Antibody variants against a MerR family regulator

The target is a MerR family transcriptional regulator from Actinomycetota.

Target sequence: MGEGPATAEETFQIGEVAERVGLSLRTIRHYDEVALVEPSARSAGGFRLYTGRDIDRLAFVKQLKPLDFRIEEMRDLLGTLDQLASTDDPELISSLGDHLEGFVLLAQQRCEALQDQLTIAERVAAALRAELRRARTAST

Starting antibody Fv: VH: QVQLVQSGAEVKKPGASVKVSCKASGYNVTGYEYHWVRQAPGQGLEWMGRIIFYRGATKYAPRLQDRVTMTRDTSTSTVYMELSSLRSEDTAVYYCAREYLIFIDYWGQGTTVTVSS VL: DVVMTQSPLSLPVTLGQPASISCKSSQSPVEVEGATAPNWFQQRPGQSPRRLIYWTDIRSSGVPDRFSGSGSGTDFTLKISRVEAEDVGVYYCMQGTEEQYTFGQGTRLEIK

Computed backbone of the complex, before any changes:
Amino acid sequence: MGEGPATAEETFQIGEVAERVGLSLRTIRHYDEVALVEPSARSAGGFRLYTGRDIDRLAFVKQLKPLDFRIEEMRDLLGTLDQLASTDDPELISSLGDHLEGFVLLAQQRCEALQDQLTIAERVAAALRAELRRARTAST
Amino acid sequence: QVQLVQSGAEVKKPGASVKVSCKASGYNVTGYEYHWVRQAPGQGLEWMGRIIFYRGATKYAPRLQDRVTMTRDTSTSTVYMELSSLRSEDTAVYYCAREYLIFIDYWGQGTTVTVSS
Amino acid sequence: DVVMTQSPLSLPVTLGQPASISCKSSQSPVEVEGATAPNWFQQRPGQSPRRLIYWTDIRSSGVPDRFSGSGSGTDFTLKISRVEAEDVGVYYCMQGTEEQYTFGQGTRLEIK
């Protein structure tokens, strides 16, 4: 077992990033502009260069969209996770954990709201199917 | 660039212990959790446990928890897995793997451990 | 405990033809605290695993667009639209929970 090859960290321009993550170019640029997810580098021509880690952060933020978090809430959540990942101070870890628990509760509330909306949507879909059946049999 | 480089192959007798290292390079190791996964010859992947680098906190697979210890050394950006009371069925390739934002994203090259009398 | 069940376990495929691998979790991410959507790894002969798909349908860097993932609840699928010789290997799904991480049994893809 020899040493693995040393390679430069691969980077990607915004077009490929958008296709892989399923976010629009506008959304990805906006997340950079508001410092939610920034590219790790820029090319000599000034083009945004994203690493695999940057793409993972975009993928994570994309998953938050159904929970209807505001930009500042998403930034605060990512910042909390970043700080937890970079400290070994027990008191800071405890306070960041309490802050993260607030986001867990918020996410739970948003999941419950989505479930309520789904229940309503399913009832409407059933009602529309019933009206279609009625319409198809009324002429006979 | 981003690399997880594991220590070399080991040959051990039953009853011995083995300690495998996994050195991270090309990134700041403190922001990640690390997993150990083994693969017996011709078999699938078996999760052994994980360690949170900055805290040293561990969680082990229940079947292995009496024999496995995972540690890290912050000064060398290295995580370790030690398996004691080795048996022939512990013969496997042992992988370290990095987790970022709840998903494993990179794997080490693997370390072959052979347990034979 | 989460059990990840893959099918098929052996998948001979003609070059250029599609392949499909199923993974079923015994527990839904919604029903188990800390459970993740399954992700997918590829292990080529003699190599370490590498991540293919995470968050159900997002491809990792370096993964060709002929690979796609889908699914919801407990049922997840990995598809290869046109199998190439380099796709030979074993494919694993995996789900993590707060207590442990569980791999499927693996699906061996071979060119017939």

Every structure and binding outcome described here comes from computation, and none from experiment.

The first variant is L:S60A (H: and L: mark the antibody's heavy and light chains, target residues have no prefix, and each chain is numbered sequentially). This CDR-L2 serine only grazes R20. The variant ranks level with the start, which remains the running best. Alanine grazes R20 too, so the hydroxyl appears dispensable.

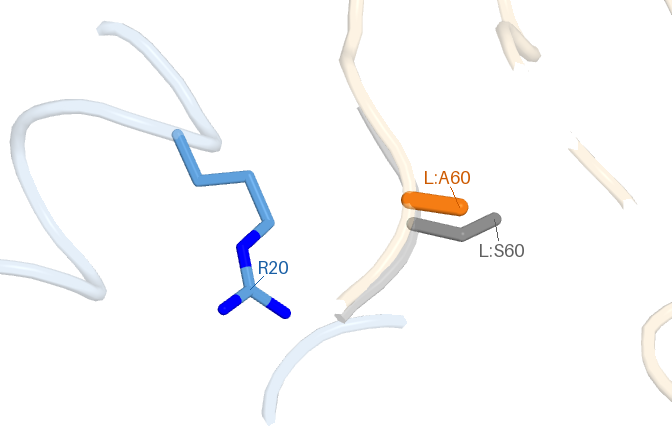
L:S60A beside R20, with the old side chain gray, the new one orange and target residues blue. Here and below, any dashes link polar atoms that lie close in one sampled model; the text goes by what most predictions agree on, which may be fewer bonds.

H:Y100K replaces a CDR-H3 tyrosine that lies against the helical residues R53, D56 and R57 and hydrogen-bonds to the arginines. Predicted affinity falls sharply, and the antibody cannot be placed reliably. Lysine probably suffers both from lacking the ring and from bringing positive charge toward arginines.

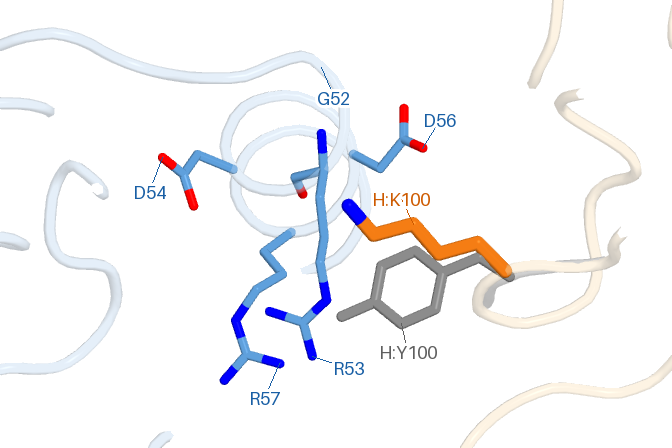
H:Y100K laid onto the earlier design's pose, near R53, D56 and R57.

In CDR-H1, H:Y32Q changes a tyrosine that hydrogen-bonds to R53. The variant ranks far lower, with no dependable binding pose. Glutamine can also form hydrogen bonds, but it may lack the reach and rigidity needed here.

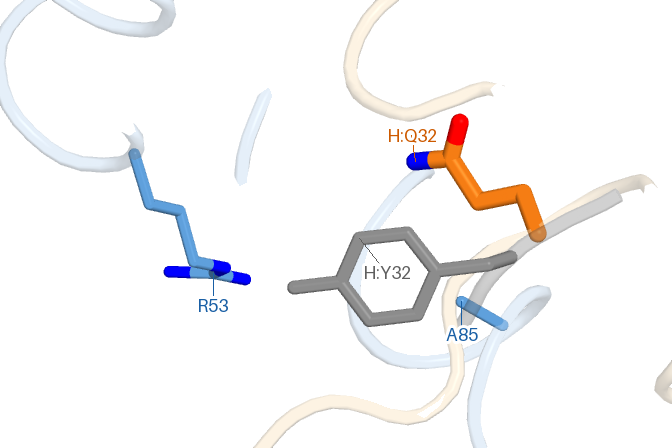
H:Y32Q laid onto the earlier design's pose, with R53 and A85.

H:Y54A removes a CDR-H2 ring that rests on L84, A85 and I93. The modelled interface improves greatly, and this variant becomes the running best. Alanine sits against S86, while neighboring H:R55 gains contact with D88. The tyrosine may have been too bulky for the loop to settle against the end of this helix, despite the contacts it made.

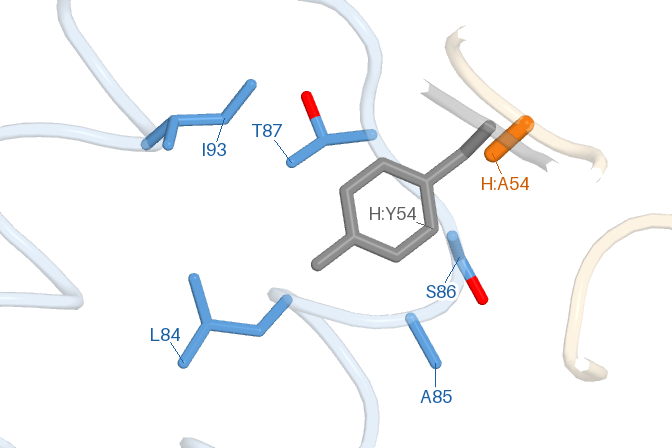
H:Y54A among L84, A85, S86, T87 and I93.

L:W55M alters the CDR-L2 tryptophan covering A59, F60 and Q63. Predicted affinity falls far below that of the running best. Methionine keeps only the Q63 contact, and the antibody shifts on the target. A slim, flexible chain apparently cannot replace the broad ring over this largely nonpolar patch.

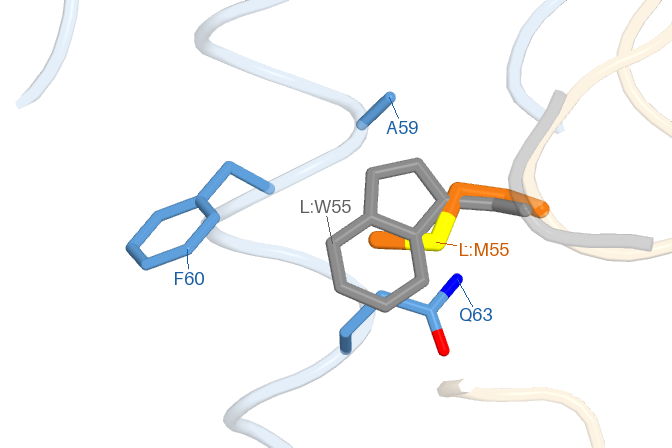
L:W55M with A59, F60 and Q63.

H:G31L adds a side chain to a CDR-H1 glycine that skims A85 and S86. This variant ranks lower. Leucine makes only faint contact with those residues and R53, and the hydrogen bond from H:Y32 to R53 disappears. Its bulk seems to disturb a useful neighbor while offering little in return.

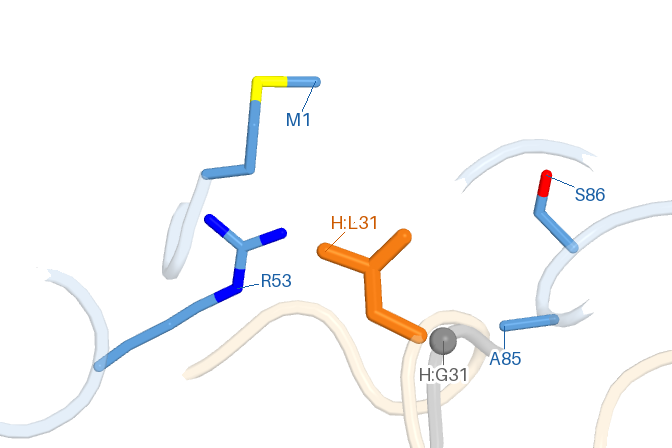
H:G31L near R53, A85 and S86.

H:G31D puts a negative charge on the same glycine beside A85 and S86. Predicted affinity is essentially unchanged. Aspartate brushes these residues and R53 without forming a salt bridge, and H:Y100 loses its hydrogen bond to R53. Either that bond matters little alone, or charge attraction offsets its loss.

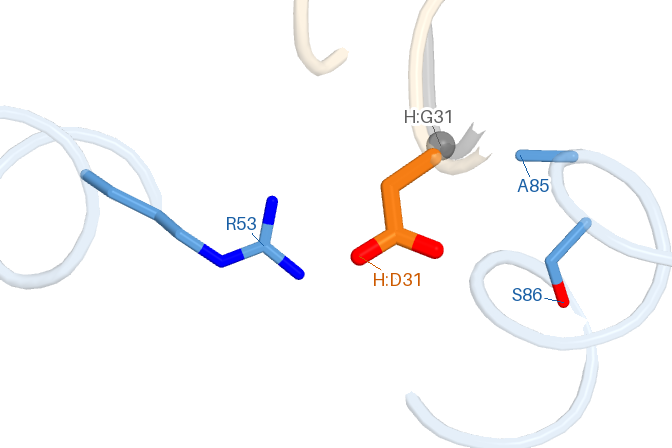
H:G31D near R53, A85 and S86.

H:L101K swaps out the CDR-H3 leucine nestled against R57 and F60. The modelled interface deteriorates severely, leaving the pose uncertain. A positive charge is probably unwelcome between an arginine and a nonpolar ring.

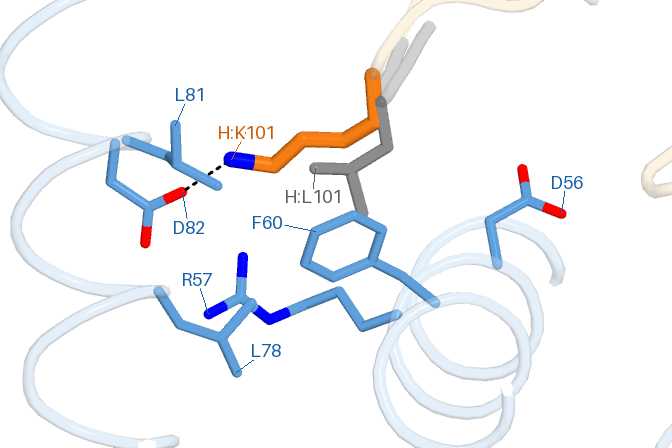
H:L101K with R57, F60, L81 and D82.

H:Y100W offers a larger aromatic in place of the tyrosine that spans R53, D56 and R57. The variant ranks far lower. Tryptophan touches the same residues but makes no hydrogen bonds to the arginines. Aromatic packing alone thus seems insufficient, and the site likely depends on tyrosine's hydroxyl or its exact shape.

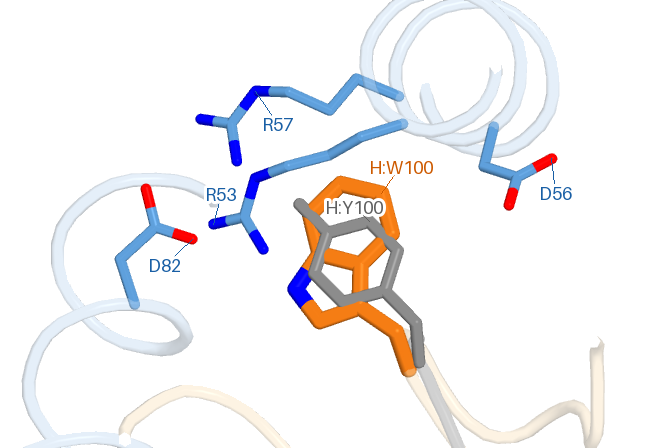
H:Y100W against R53, D56 and R57.

H:Y32Q comes up again, now removing the tyrosine bonded to R53 from a design that carries H:Y54A. Predicted affinity falls steeply, and once more no trustworthy pose emerges. The change in CDR-H2 does not appear to relieve the need for this tyrosine.

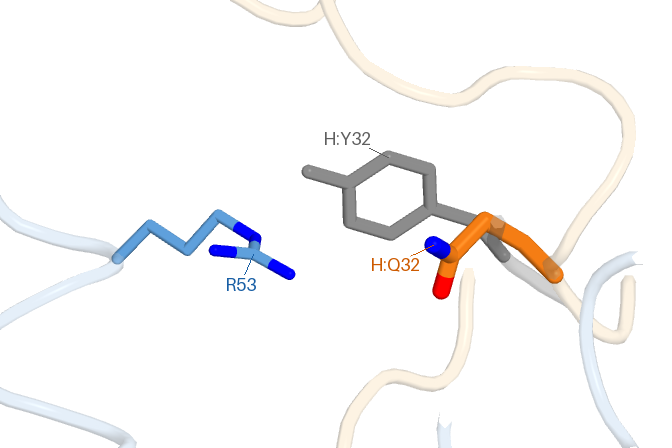
H:Y32Q beside R53.

H:Y32D exchanges that tyrosine, the partner of R53, for an acid. The modelled interface deteriorates greatly, even though aspartate forms a salt bridge with R53 and H:Y27 gains contact with E9. Meanwhile H:Y100 loses its bond to R53, H:L101 leaves F60, and H:R98 comes close to the like-charged R53. The new ion pair probably cannot pay for the disruption around it.

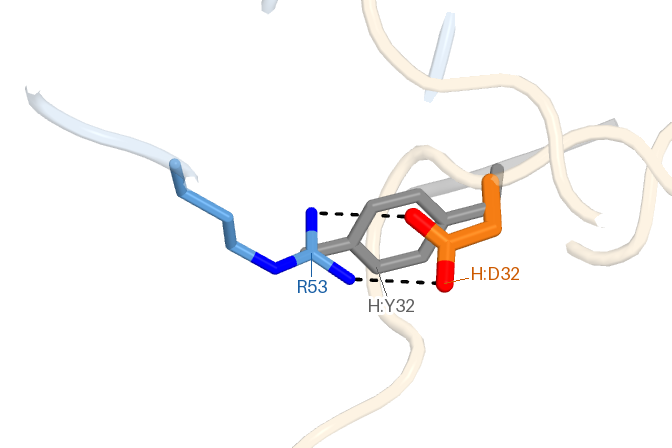
H:Y32D beside R53.

With H:L101H, a polar ring replaces the leucine lying on R57 and F60. The result ranks far below the running best. Histidine instead touches L81 and hydrogen-bonds to D82. Together with the lysine variant, this suggests that nonpolar packing at the original site is worth more than polar contacts nearby.

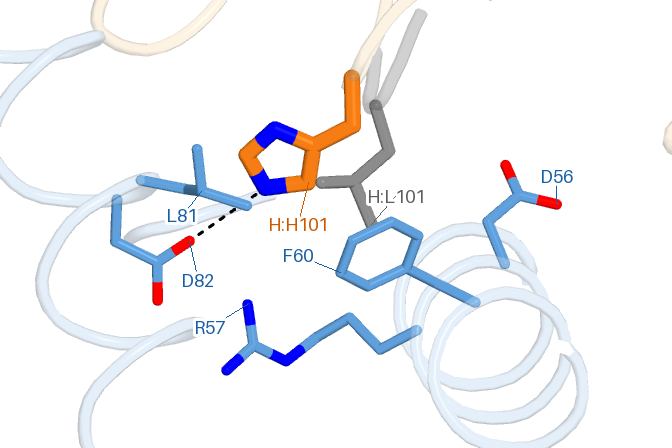
H:L101H among R57, F60, L81 and D82.

H:G31S gives the glycine near A85 and S86 a small polar side chain. The ranking hardly moves. Serine makes the same glancing contacts, and H:Q1 gains packing against T7. This position seems to tolerate short polar residues without profiting from them.

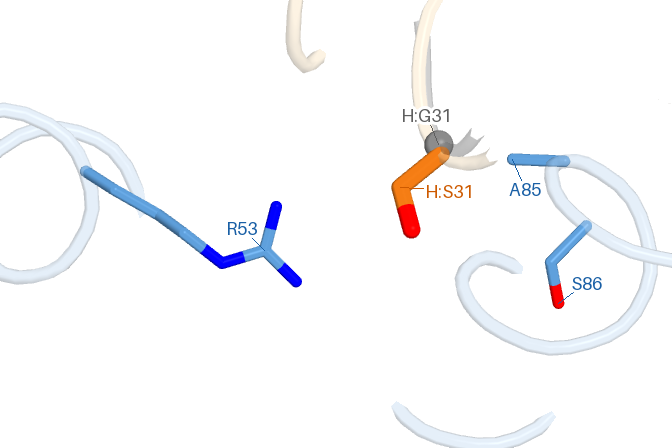
H:G31S with R53, A85 and S86.

H:I52L changes the branching of a CDR-H2 residue in marginal contact with A85. Predicted affinity holds steady, so the running best still carries only H:Y54A. Leucine just reaches L84 and A85, presumably too lightly to matter.

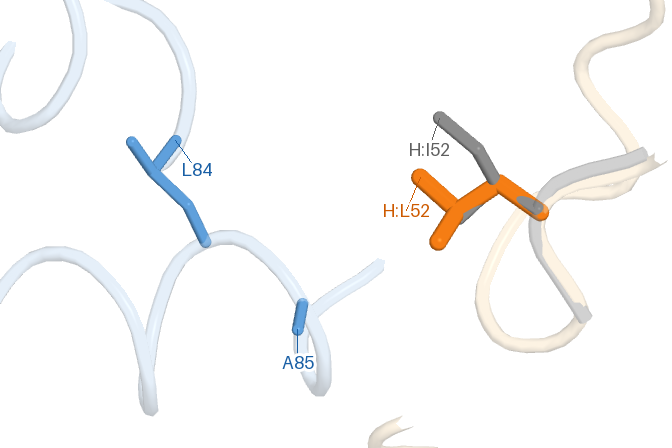
H:I52L near L84 and A85.

L:S61I replaces a CDR-L2 serine that, in the running best, touches F12 and hydrogen-bonds to R20. Predicted affinity rises, and the mutation is carried forward. Isoleucine fits against F12, R20 and I55, while framework residue L:V63 gains a backbone hydrogen bond to R20. The likely benefit is wider nonpolar contact, with the arginine still finding a polar partner.

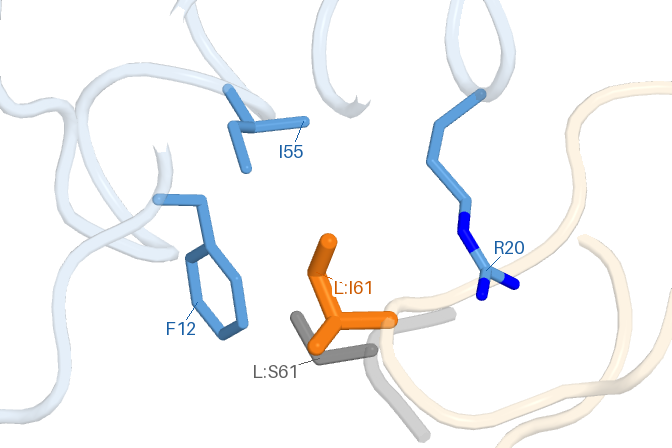
L:S61I with F12, R20 and I55.

H:I102F changes a CDR-H3 isoleucine that has no consistent contact with the target. The modelled interface improves, and this mutation also joins the running best. Phenylalanine reaches F60, already contacted by H:L101 and L:W55. Its longer, flat side chain plausibly fills out a hydrophobic cluster around that ring.

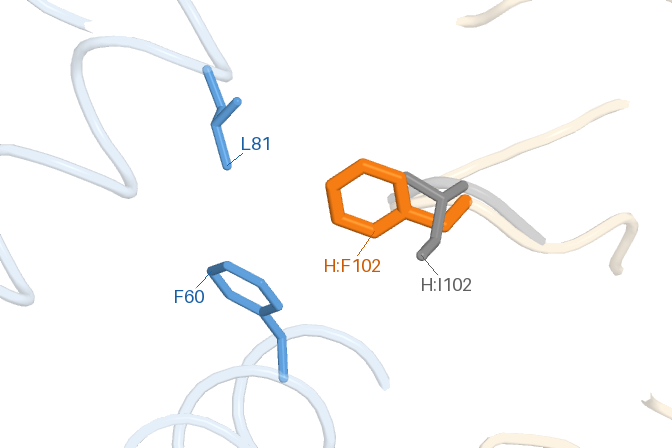
H:I102F near F60 and L81.

L:I61W enlarges the isoleucine resting on F12, R20 and I55. The variant ranks about the same, and isoleucine stays. Tryptophan retains F12 but trades R20 and I55 for G52 and D56, apparently an even exchange.

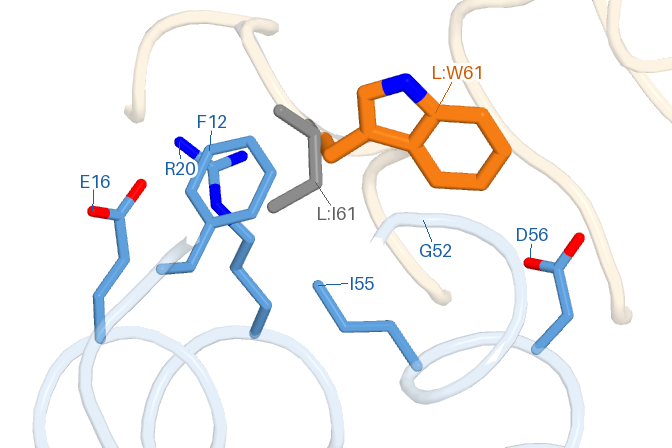
L:I61W with F12, R20, G52, I55 and D56.

The best design overall is H:Y54A + H:I102F + L:S61I, which ranks far higher than the start and has a confidently predicted interface.

Final sequence: VH: QVQLVQSGAEVKKPGASVKVSCKASGYNVTGYEYHWVRQAPGQGLEWMGRIIFARGATKYAPRLQDRVTMTRDTSTSTVYMELSSLRSEDTAVYYCAREYLFFIDYWGQGTTVTVSS VL: DVVMTQSPLSLPVTLGQPASISCKSSQSPVEVEGATAPNWFQQRPGQSPRRLIYWTDIRSIGVPDRFSGSGSGTDFTLKISRVEAEDVGVYYCMQGTEEQYTFGQGTRLEIK

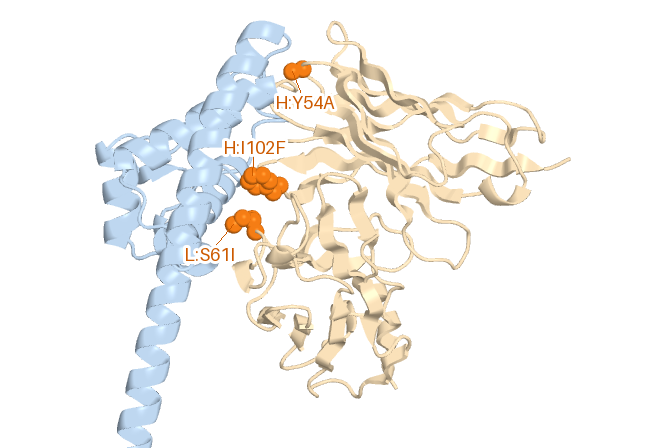
The final complex, with the target pale blue, the antibody pale orange and side chains that differ from the start as orange spheres.

The predictions favor a binder centered on the target helix that runs through R53 to Q63. At its charged end, they prefer tyrosines at H:32 and H:100, hydrogen-bonding to the arginines, while L:R51 and L:Y54, neither varied here, engage D56. Around F60 they favor nonpolar surface, supplied by leucine at H:101, phenylalanine at H:102 and tryptophan at L:55. On the flanks, a small residue suits H:54 near S86, and a hydrophobic one, isoleucine or tryptophan, suits L:61 against F12.

The light contacts at H:31, H:52 and L:60 tolerate modest changes. The predictions disfavor lysine near R53 and R57, polar replacements for H:L101, bulk at H:31 or H:54, and a new salt bridge or hydrogen bond gained at the expense of the central packing.